The target is a DUF2141 domain-containing protein.

Target sequence: MGLGAGLALPARAASLQLNFPDLKPVGQIAWAIHSDAAAWARRGPPLRSGVARVGSPVVVDLPAGQYGVMAYHDRNSDLKLNTLPIGLPTEPYGFSNNSRGRFGPPSWEAARFTLPAEGLQQSIRLR

Starting nanobody, numbered sequentially along the chain: QVQLVESGGGLVQPGGSLRLSCAASGITSNISLMGWYRQAPGKQRELVARSDRYGSIDYADSVKGRFTISRDNDKSTVYLQMNSLKPEDTAVYYCNIFYWDRDRGWLSFSWGQGTQVTVSS

Structure prediction before any mutation:
């Protein structure tokens, strides 16, 4: 029937903190979080996306699981994105695990990380 | 092609009210952020109010308590109710959206053309 109170608490969101170090304090950071390897590979829509001030961490509550992050620094505050023919931004960008591909975005395997129940902090360099 | 249609600007006396609206079309995915920015002559464009699709709202300090942003996700429309208007609120107000662009496979922003708000005696 039931387990004892407090032993079977509902699954709670874990805290993911993303830091984007060593950036000029101008513009903003545009970020996206995927949880789906197929969506990552085909560049489909992310699970979550948003913007943050440079110097402020991004904090997102998510179920424990596997995720991949992509981000870019919109330095000139024009809130526009230009991309190269291979689909990468022309402004500084980066991916979780500080992964990068040779001829495009990194693979899911290179970018994915596990968010444990106790939370995780990751720093992503945008270049 | 994404299009943003803004309305509601105009000339108003100090203490008056205006309601801006901006409808987005041509989008095939959920819009993450919808918001309003403004630019007065000789100044940089600044955030006024921004709302995410989950109800989080960010206001500029200068408008807190006077302006209220709201959005209708089903109509892809964002509103700005502006009360107790002051001469320093005079600016061109721009709608902006942040969304996943399925054609580019990446994050994207789009701007409206702007609507003039003038607060003058």
């Amino acid at each position: 029937m039931g387990l004892g109170a407090g032993l079977a608490l509902p699954a709670r969101a874990a805290s993911l903190q993303l830091n984007f170090p060593d950036l000029k304090p101008v513009g903003q950071i545009a970020w996206a979080i995927h949880s789906d390897a197929a969506a990552w590979a085909r560049r489909g829509p992310p699970l979550r996306s948003g913007v943050a001030r440079v110097g402020s961490p991004v904090v997102v509550d998510l179920p424990a699981g596997q995720y991949g992050v992509m981000a870019y620094h919109d330095r000139n505050s024009d809130l526009k994105l230009n991309t190269l023919p291979i689909g990468l931004p022309t402004e500084p960008y980066g991916f979780s695990n500080n992964s990068r591909g040779r001829f495009g975005p990194p693979s899911w395997e290179a970018a994915r990380f596990t968010l444990p129940a106790e939370g995780l902090q990751q720093s992503i360099r945008l270049r | 092609q994404v299009q943003l249609v803004e309305s509601g600007g105009g000339l108003v006396q100090p203490g008056g009210s205006l309601r801006l609206s901006c409808a987005a079309s041509g989008i095939t995915s959920n819009i993450s952020l919808m918001g309003w920015y403004r630019q007065a002559p000789g100044k940089q464009r600044e955030l006024v109010a921004r709302s995410d699709r989950y109800g989080s709202i960010d206001y500029a300090d200068s408008v807190k308590g006077r302006f209220t942003i709201s959005r209708d996700n089903d109509k892809s429309t964002v509103y700005l109710q502006m009360n107790s208007l002051k001469p320093e609120d005079t600016a061109v107000y721009y709608c902006n959206i942040f969304y996943w662009d399925r054609d580019r496979g990446w994050l994207s922003f789009s701007w409206g053309q702007g609507t003039q708000v003038t607060v003058s005696s």

All structures and outcomes here are computed predictions that have not been tested experimentally.

## Step 1: W100L

W100L made predicted binding much weaker than in the starting design, the first reference. Trp100, in the binder's CDR3 loop, had packed against target His34, Arg43, Gly44, Pro45, Pro46 and Met70 and hydrogen-bonded to the Arg43 backbone. Leucine is smaller and has no side-chain donor, and the variant could not be placed reliably.

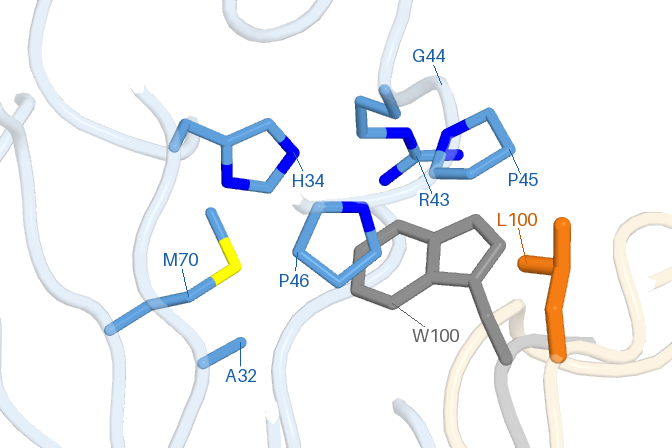
W100L overlaid on the reference pose near target His34, Arg43 and Pro45, with the old side chain gray, the new one orange and target residues blue. Throughout, dashed lines are the polar contacts of just the one model drawn; the text counts only contacts that most of the models share.

## Step 2: L107T

L107T brought a large predicted loss. Leu107 in CDR3 had rested on target Ala30, Trp31, Ala32 and Tyr72. No dependable pose emerged with threonine, which is probably too short and polar for this strand surface.

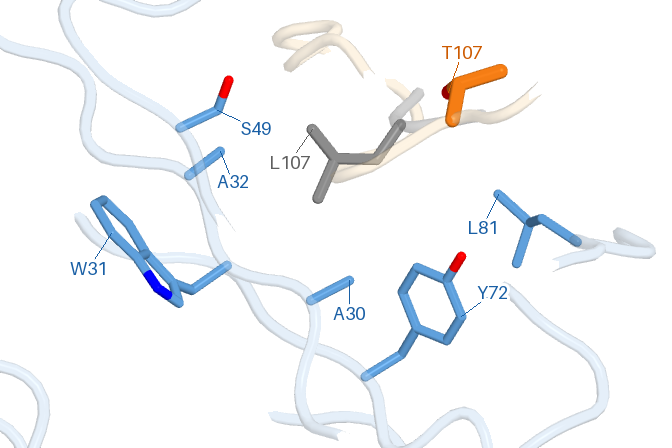
L107T overlaid on the reference pose beside target Ala30, Trp31, Ala32 and Tyr72.

## Step 3: F109I

With F109I, computed binding went down sharply. The CDR3 ring of Phe109 had touched target Ala30, Val51 and Leu79. Isoleucine left the binding mode uncertain, suggesting that hydrophobicity alone was not enough.

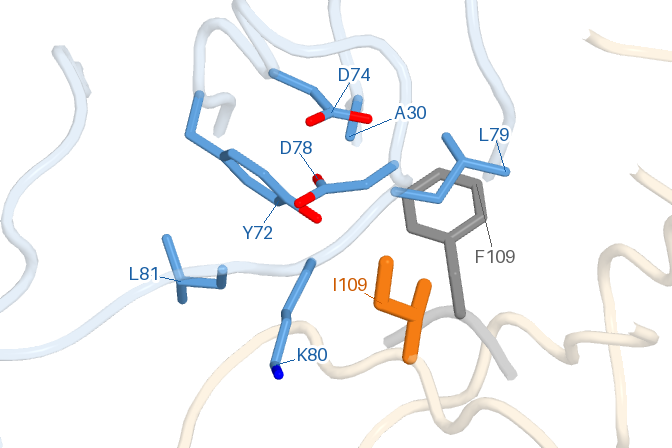
F109I near target Ala30, Tyr72 and Leu79.

## Step 4: F109G

The modelled interaction also became far weaker with F109G. Glycine removed the side chain that had bridged those three target residues, and it may have loosened the loop. No convincing complex was predicted.

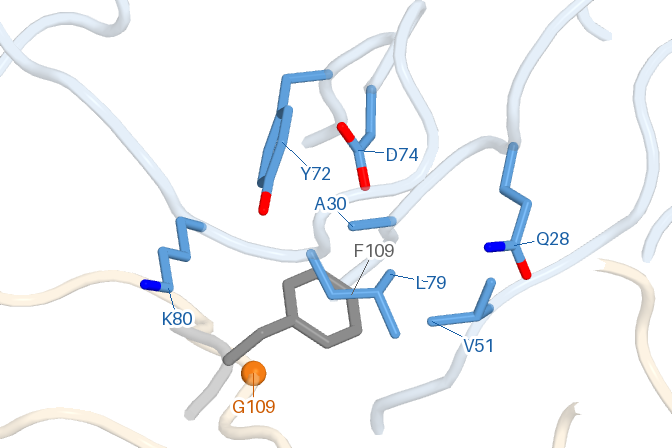
F109G near target Ala30, Val51 and Leu79.

## Step 5: G105S

G105S caused a steep predicted loss. Gly105 in CDR3 had only grazed target Arg43, so its contacts do not explain why the pose became uncertain. The loop may need a backbone conformation that glycine adopts more easily than serine.

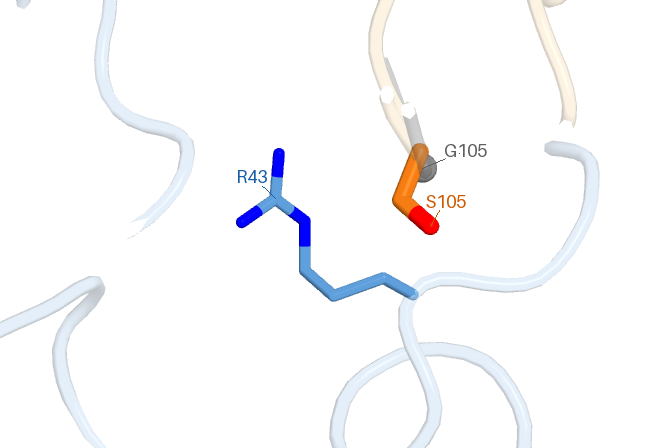
G105S beside target Arg43.

## Step 6: W100I

After W100I, predicted binding was much weaker. Like leucine, isoleucine gave no reliable pose. Both results suggest that the target patch around Arg43 and Pro45 favors tryptophan's broad ring, its hydrogen bonding, or both.

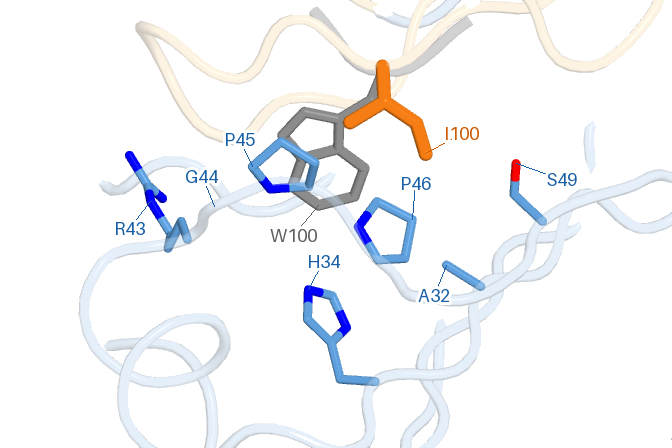
W100I overlaid on the reference pose near target His34, Arg43, Pro45 and Pro46.

## Step 7: F109L

F109L sent computed binding far down. Leucine branches farther from the backbone than isoleucine, yet its pose was also unresolved. Taken together, the replacements here point to a need for phenylalanine's reach or flat face.

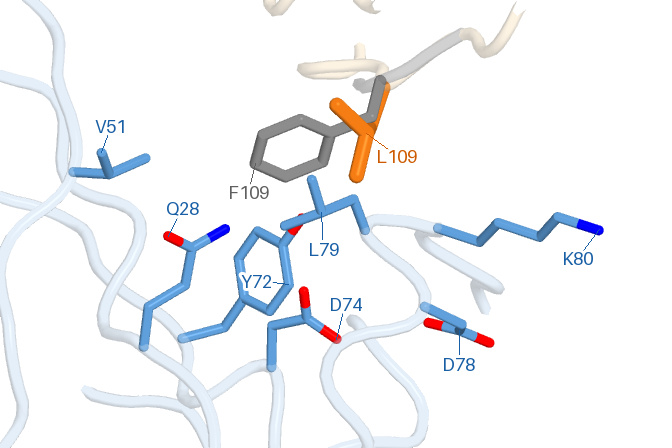
F109L overlaid on the reference pose near target Val51, Asp74 and Leu79.

## Step 8: S32L

S32L greatly weakened the modelled interaction. Ser32, in the binder's CDR1, had hydrogen-bonded to both the side chain and backbone of target Ser49. Leucine's bulkier, nonpolar side chain can make neither bond, which may be why no clear pose remained. The starting design was still the reference.

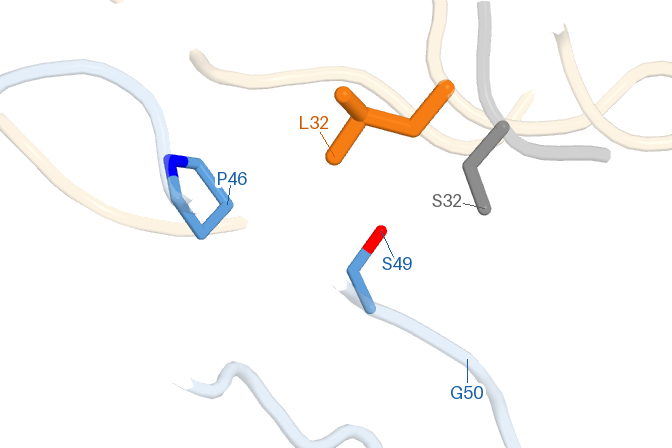
S32L beside target Pro46, Ser49 and Gly50.

## Step 9: F98L

F98L produced a predicted gain and became the reference. Phe98 in CDR3 had packed on target Ala30, Ser49, Gly50 and Val51, whereas leucine touched only Gly50.

Elsewhere, binder Ser32 now packed against target Ser49, and binder Trp106 reached target Ala71 and hydrogen-bonded to the Gly87 backbone. Binder Leu107 lost its packing on target Tyr72. The smaller side chain may have let its neighbors settle more favorably, so a replacement should be judged across the whole interface.

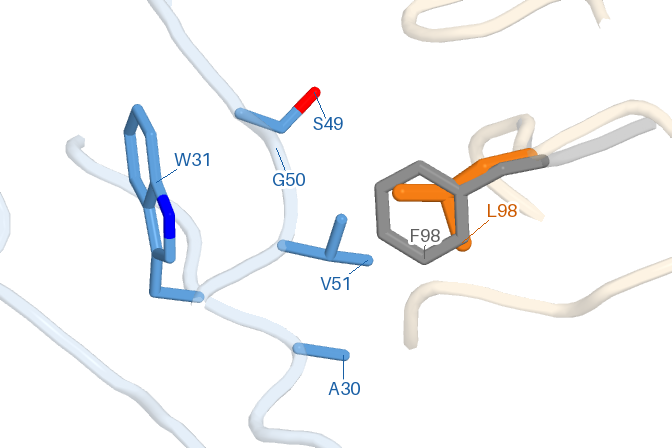
F98L near target Ala30, Ser49, Gly50 and Val51.

## Step 10: S32D

Adding S32D made predicted binding weaker, and it was not kept. Aspartate still packed on target Ser49 and hydrogen-bonded to its side chain, but the bond to its backbone disappeared. Binder Arg102 also lost contact with target Pro45. A hydroxyl can both donate and accept hydrogen bonds, while a carboxylate only accepts, which may explain why serine outdid both aspartate and leucine.

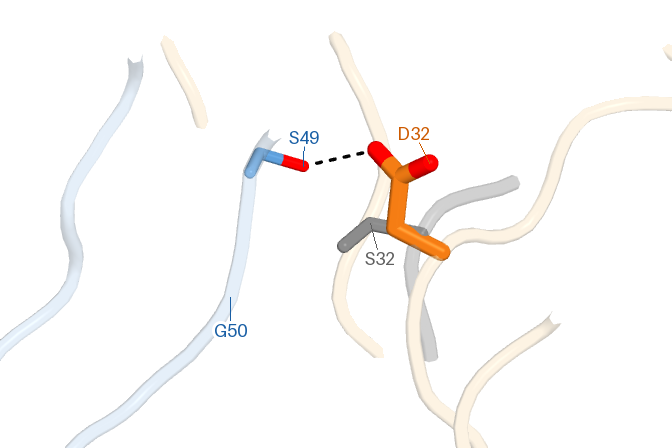
S32D beside target Ser49 and Gly50.

## Step 11: N30Y

With N30Y, the modelled interaction got stronger, making F98L/N30Y the reference. Asn30 in CDR1 had made no lasting contact. Tyrosine packed on target Pro45, Pro46 and Ser49 and hydrogen-bonded to Ser49. Aromatic rings pair well with prolines, and these additions apparently outweighed the loss of binder Ser32's packing on target Ser49 and binder Arg102's on target Pro45.

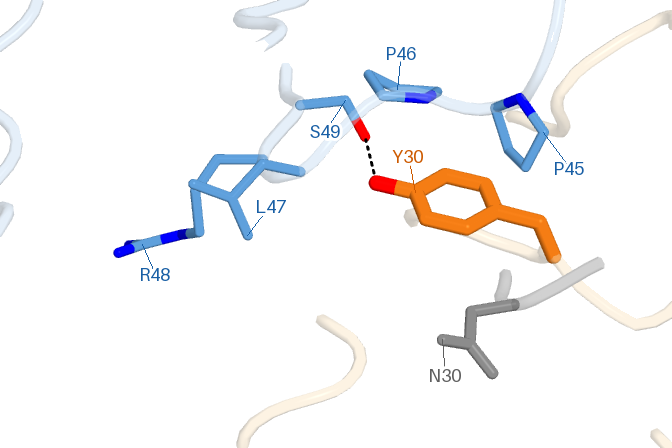
N30Y beside target Pro45, Pro46 and Ser49.

## Step 12: L98I

L98I led to a large predicted loss. Leu98 had sat against target Gly50, but its isomer gave no trustworthy pose. Isoleucine branches at the beta carbon, next to the backbone, where the extra bulk may crowd this spot.

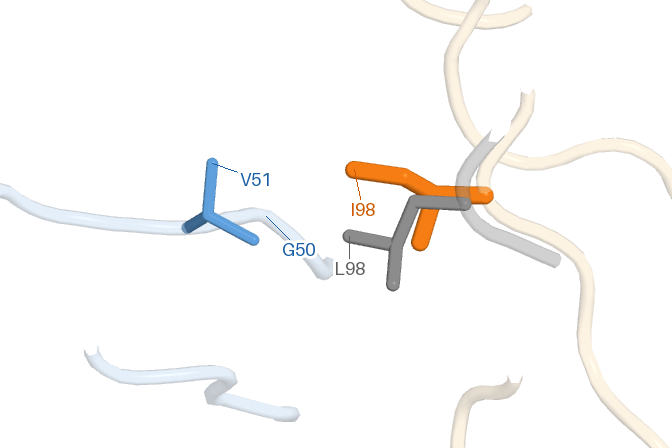
L98I near target Gly50 and Val51.

## Step 13: Y30L

Computed binding went down with Y30L. Leucine kept none of tyrosine's contacts with target Pro45, Pro46 and Ser49, and a new hydrogen bond from binder framework Tyr37 to target Gln28 did not compensate. Since asparagine had not engaged either, tyrosine's long, hydroxyl-tipped ring probably mattered.

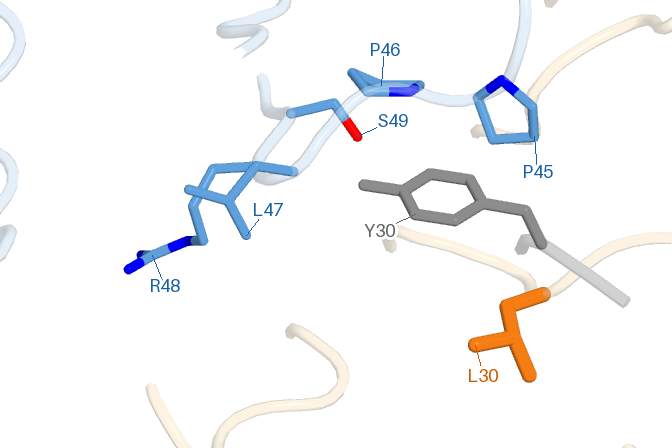
Y30L near target Pro45, Pro46 and Ser49.

## Step 14: L98V

L98V left predicted binding far weaker. The contact with target Gly50 gave way to an uncertain pose, as it had with isoleucine. Both replacements are beta-branched, while leucine and phenylalanine are not, so shape near the backbone seemed more important than size.

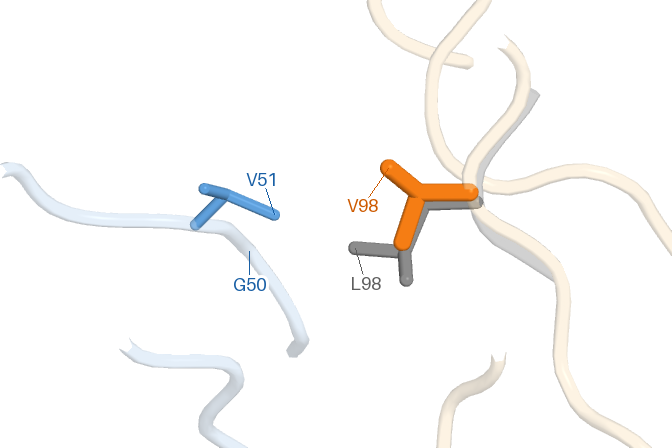
L98V near target Gly50 and Val51.

## Step 15: L107F

For L107F, the modelled interaction was much weaker. In the reference, Leu107 packed on target Ala30, Trp31, Ala32 and Ser49, and its backbone hydrogen-bonded to target Tyr72. The phenylalanine variant could not be positioned with any certainty. Together with the threonine result, this suggests a snug site suited to a medium-sized hydrophobe.

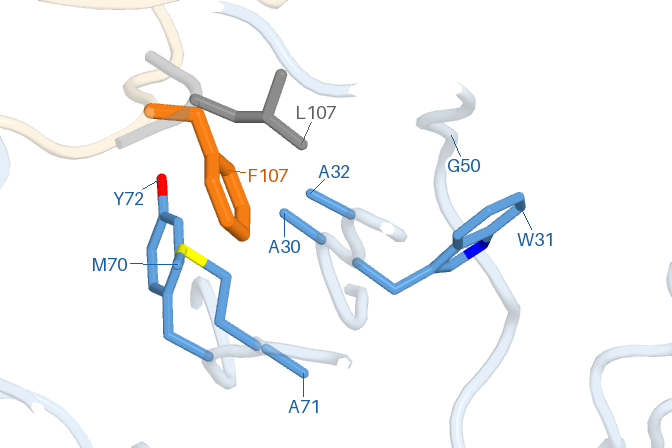
L107F beside target Ala30, Trp31, Ala32 and Tyr72.

## Step 16: R104I

R104I raised computed binding and was carried forward. Arg104 in CDR3 had packed on target Thr83 and hydrogen-bonded to the target Leu81 backbone, while its own backbone bonded to target Arg43. Isoleucine lost both bonds but packed on Leu81 and Thr83, and binder Ser108 gained a hydrogen bond to the Leu81 backbone. A compact nonpolar side chain may suit this loop better than a flexible, charged one, especially with another residue supplying the polar contact.

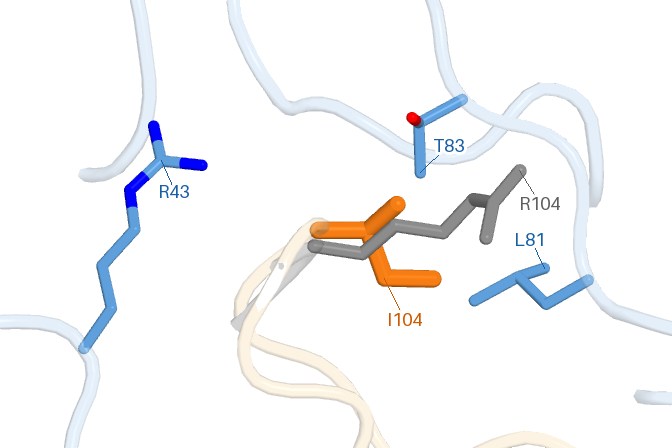
R104I near target Arg43, Leu81 and Thr83.

## The resulting design

The best design was N30Y/F98L/R104I, with a confidently modelled interface and much stronger predicted binding than the start.

Final sequence: QVQLVESGGGLVQPGGSLRLSCAASGITSYISLMGWYRQAPGKQRELVARSDRYGSIDYADSVKGRFTISRDNDKSTVYLQMNSLKPEDTAVYYCNILYWDRDIGWLSFSWGQGTQVTVSS

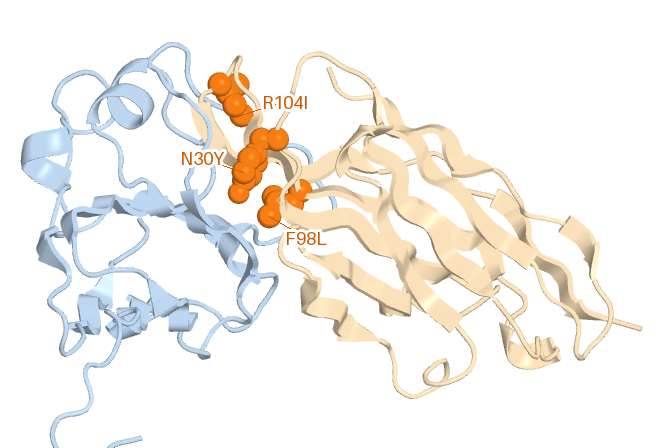
The final complex, with the target pale blue, the binder pale orange and the changed side chains as orange spheres.

The predictions favor a largely hydrophobic CDR3 with closely fitted shapes. Binder position 100 favors tryptophan against target His34, Met70 and the loop from Arg43 to Pro46. Position 107 favors leucine over target Ala30, Trp31 and Ala32, and position 109 phenylalanine, which ended up against target Gln28, Val51 and Asp74. Leucine suits position 98 beside target Gly50, and isoleucine suits position 104 against target Leu81 and Thr83. Binder Trp106 also packed extensively, including on target Met70, Tyr72 and Phe95, although it was never replaced.

In CDR1, the predictions favor hydroxyl groups facing target Ser49: a small serine at binder position 32, and a tyrosine at 30 that also covers the two target prolines.

The changes to avoid, by these predictions, are aliphatic replacements for the binder's rings at 30, 100 and 109, beta-branching at 98, a polar or bulkier residue at 107, leucine or aspartate at 32, and loss of glycine at 105 or of the side chain at 109.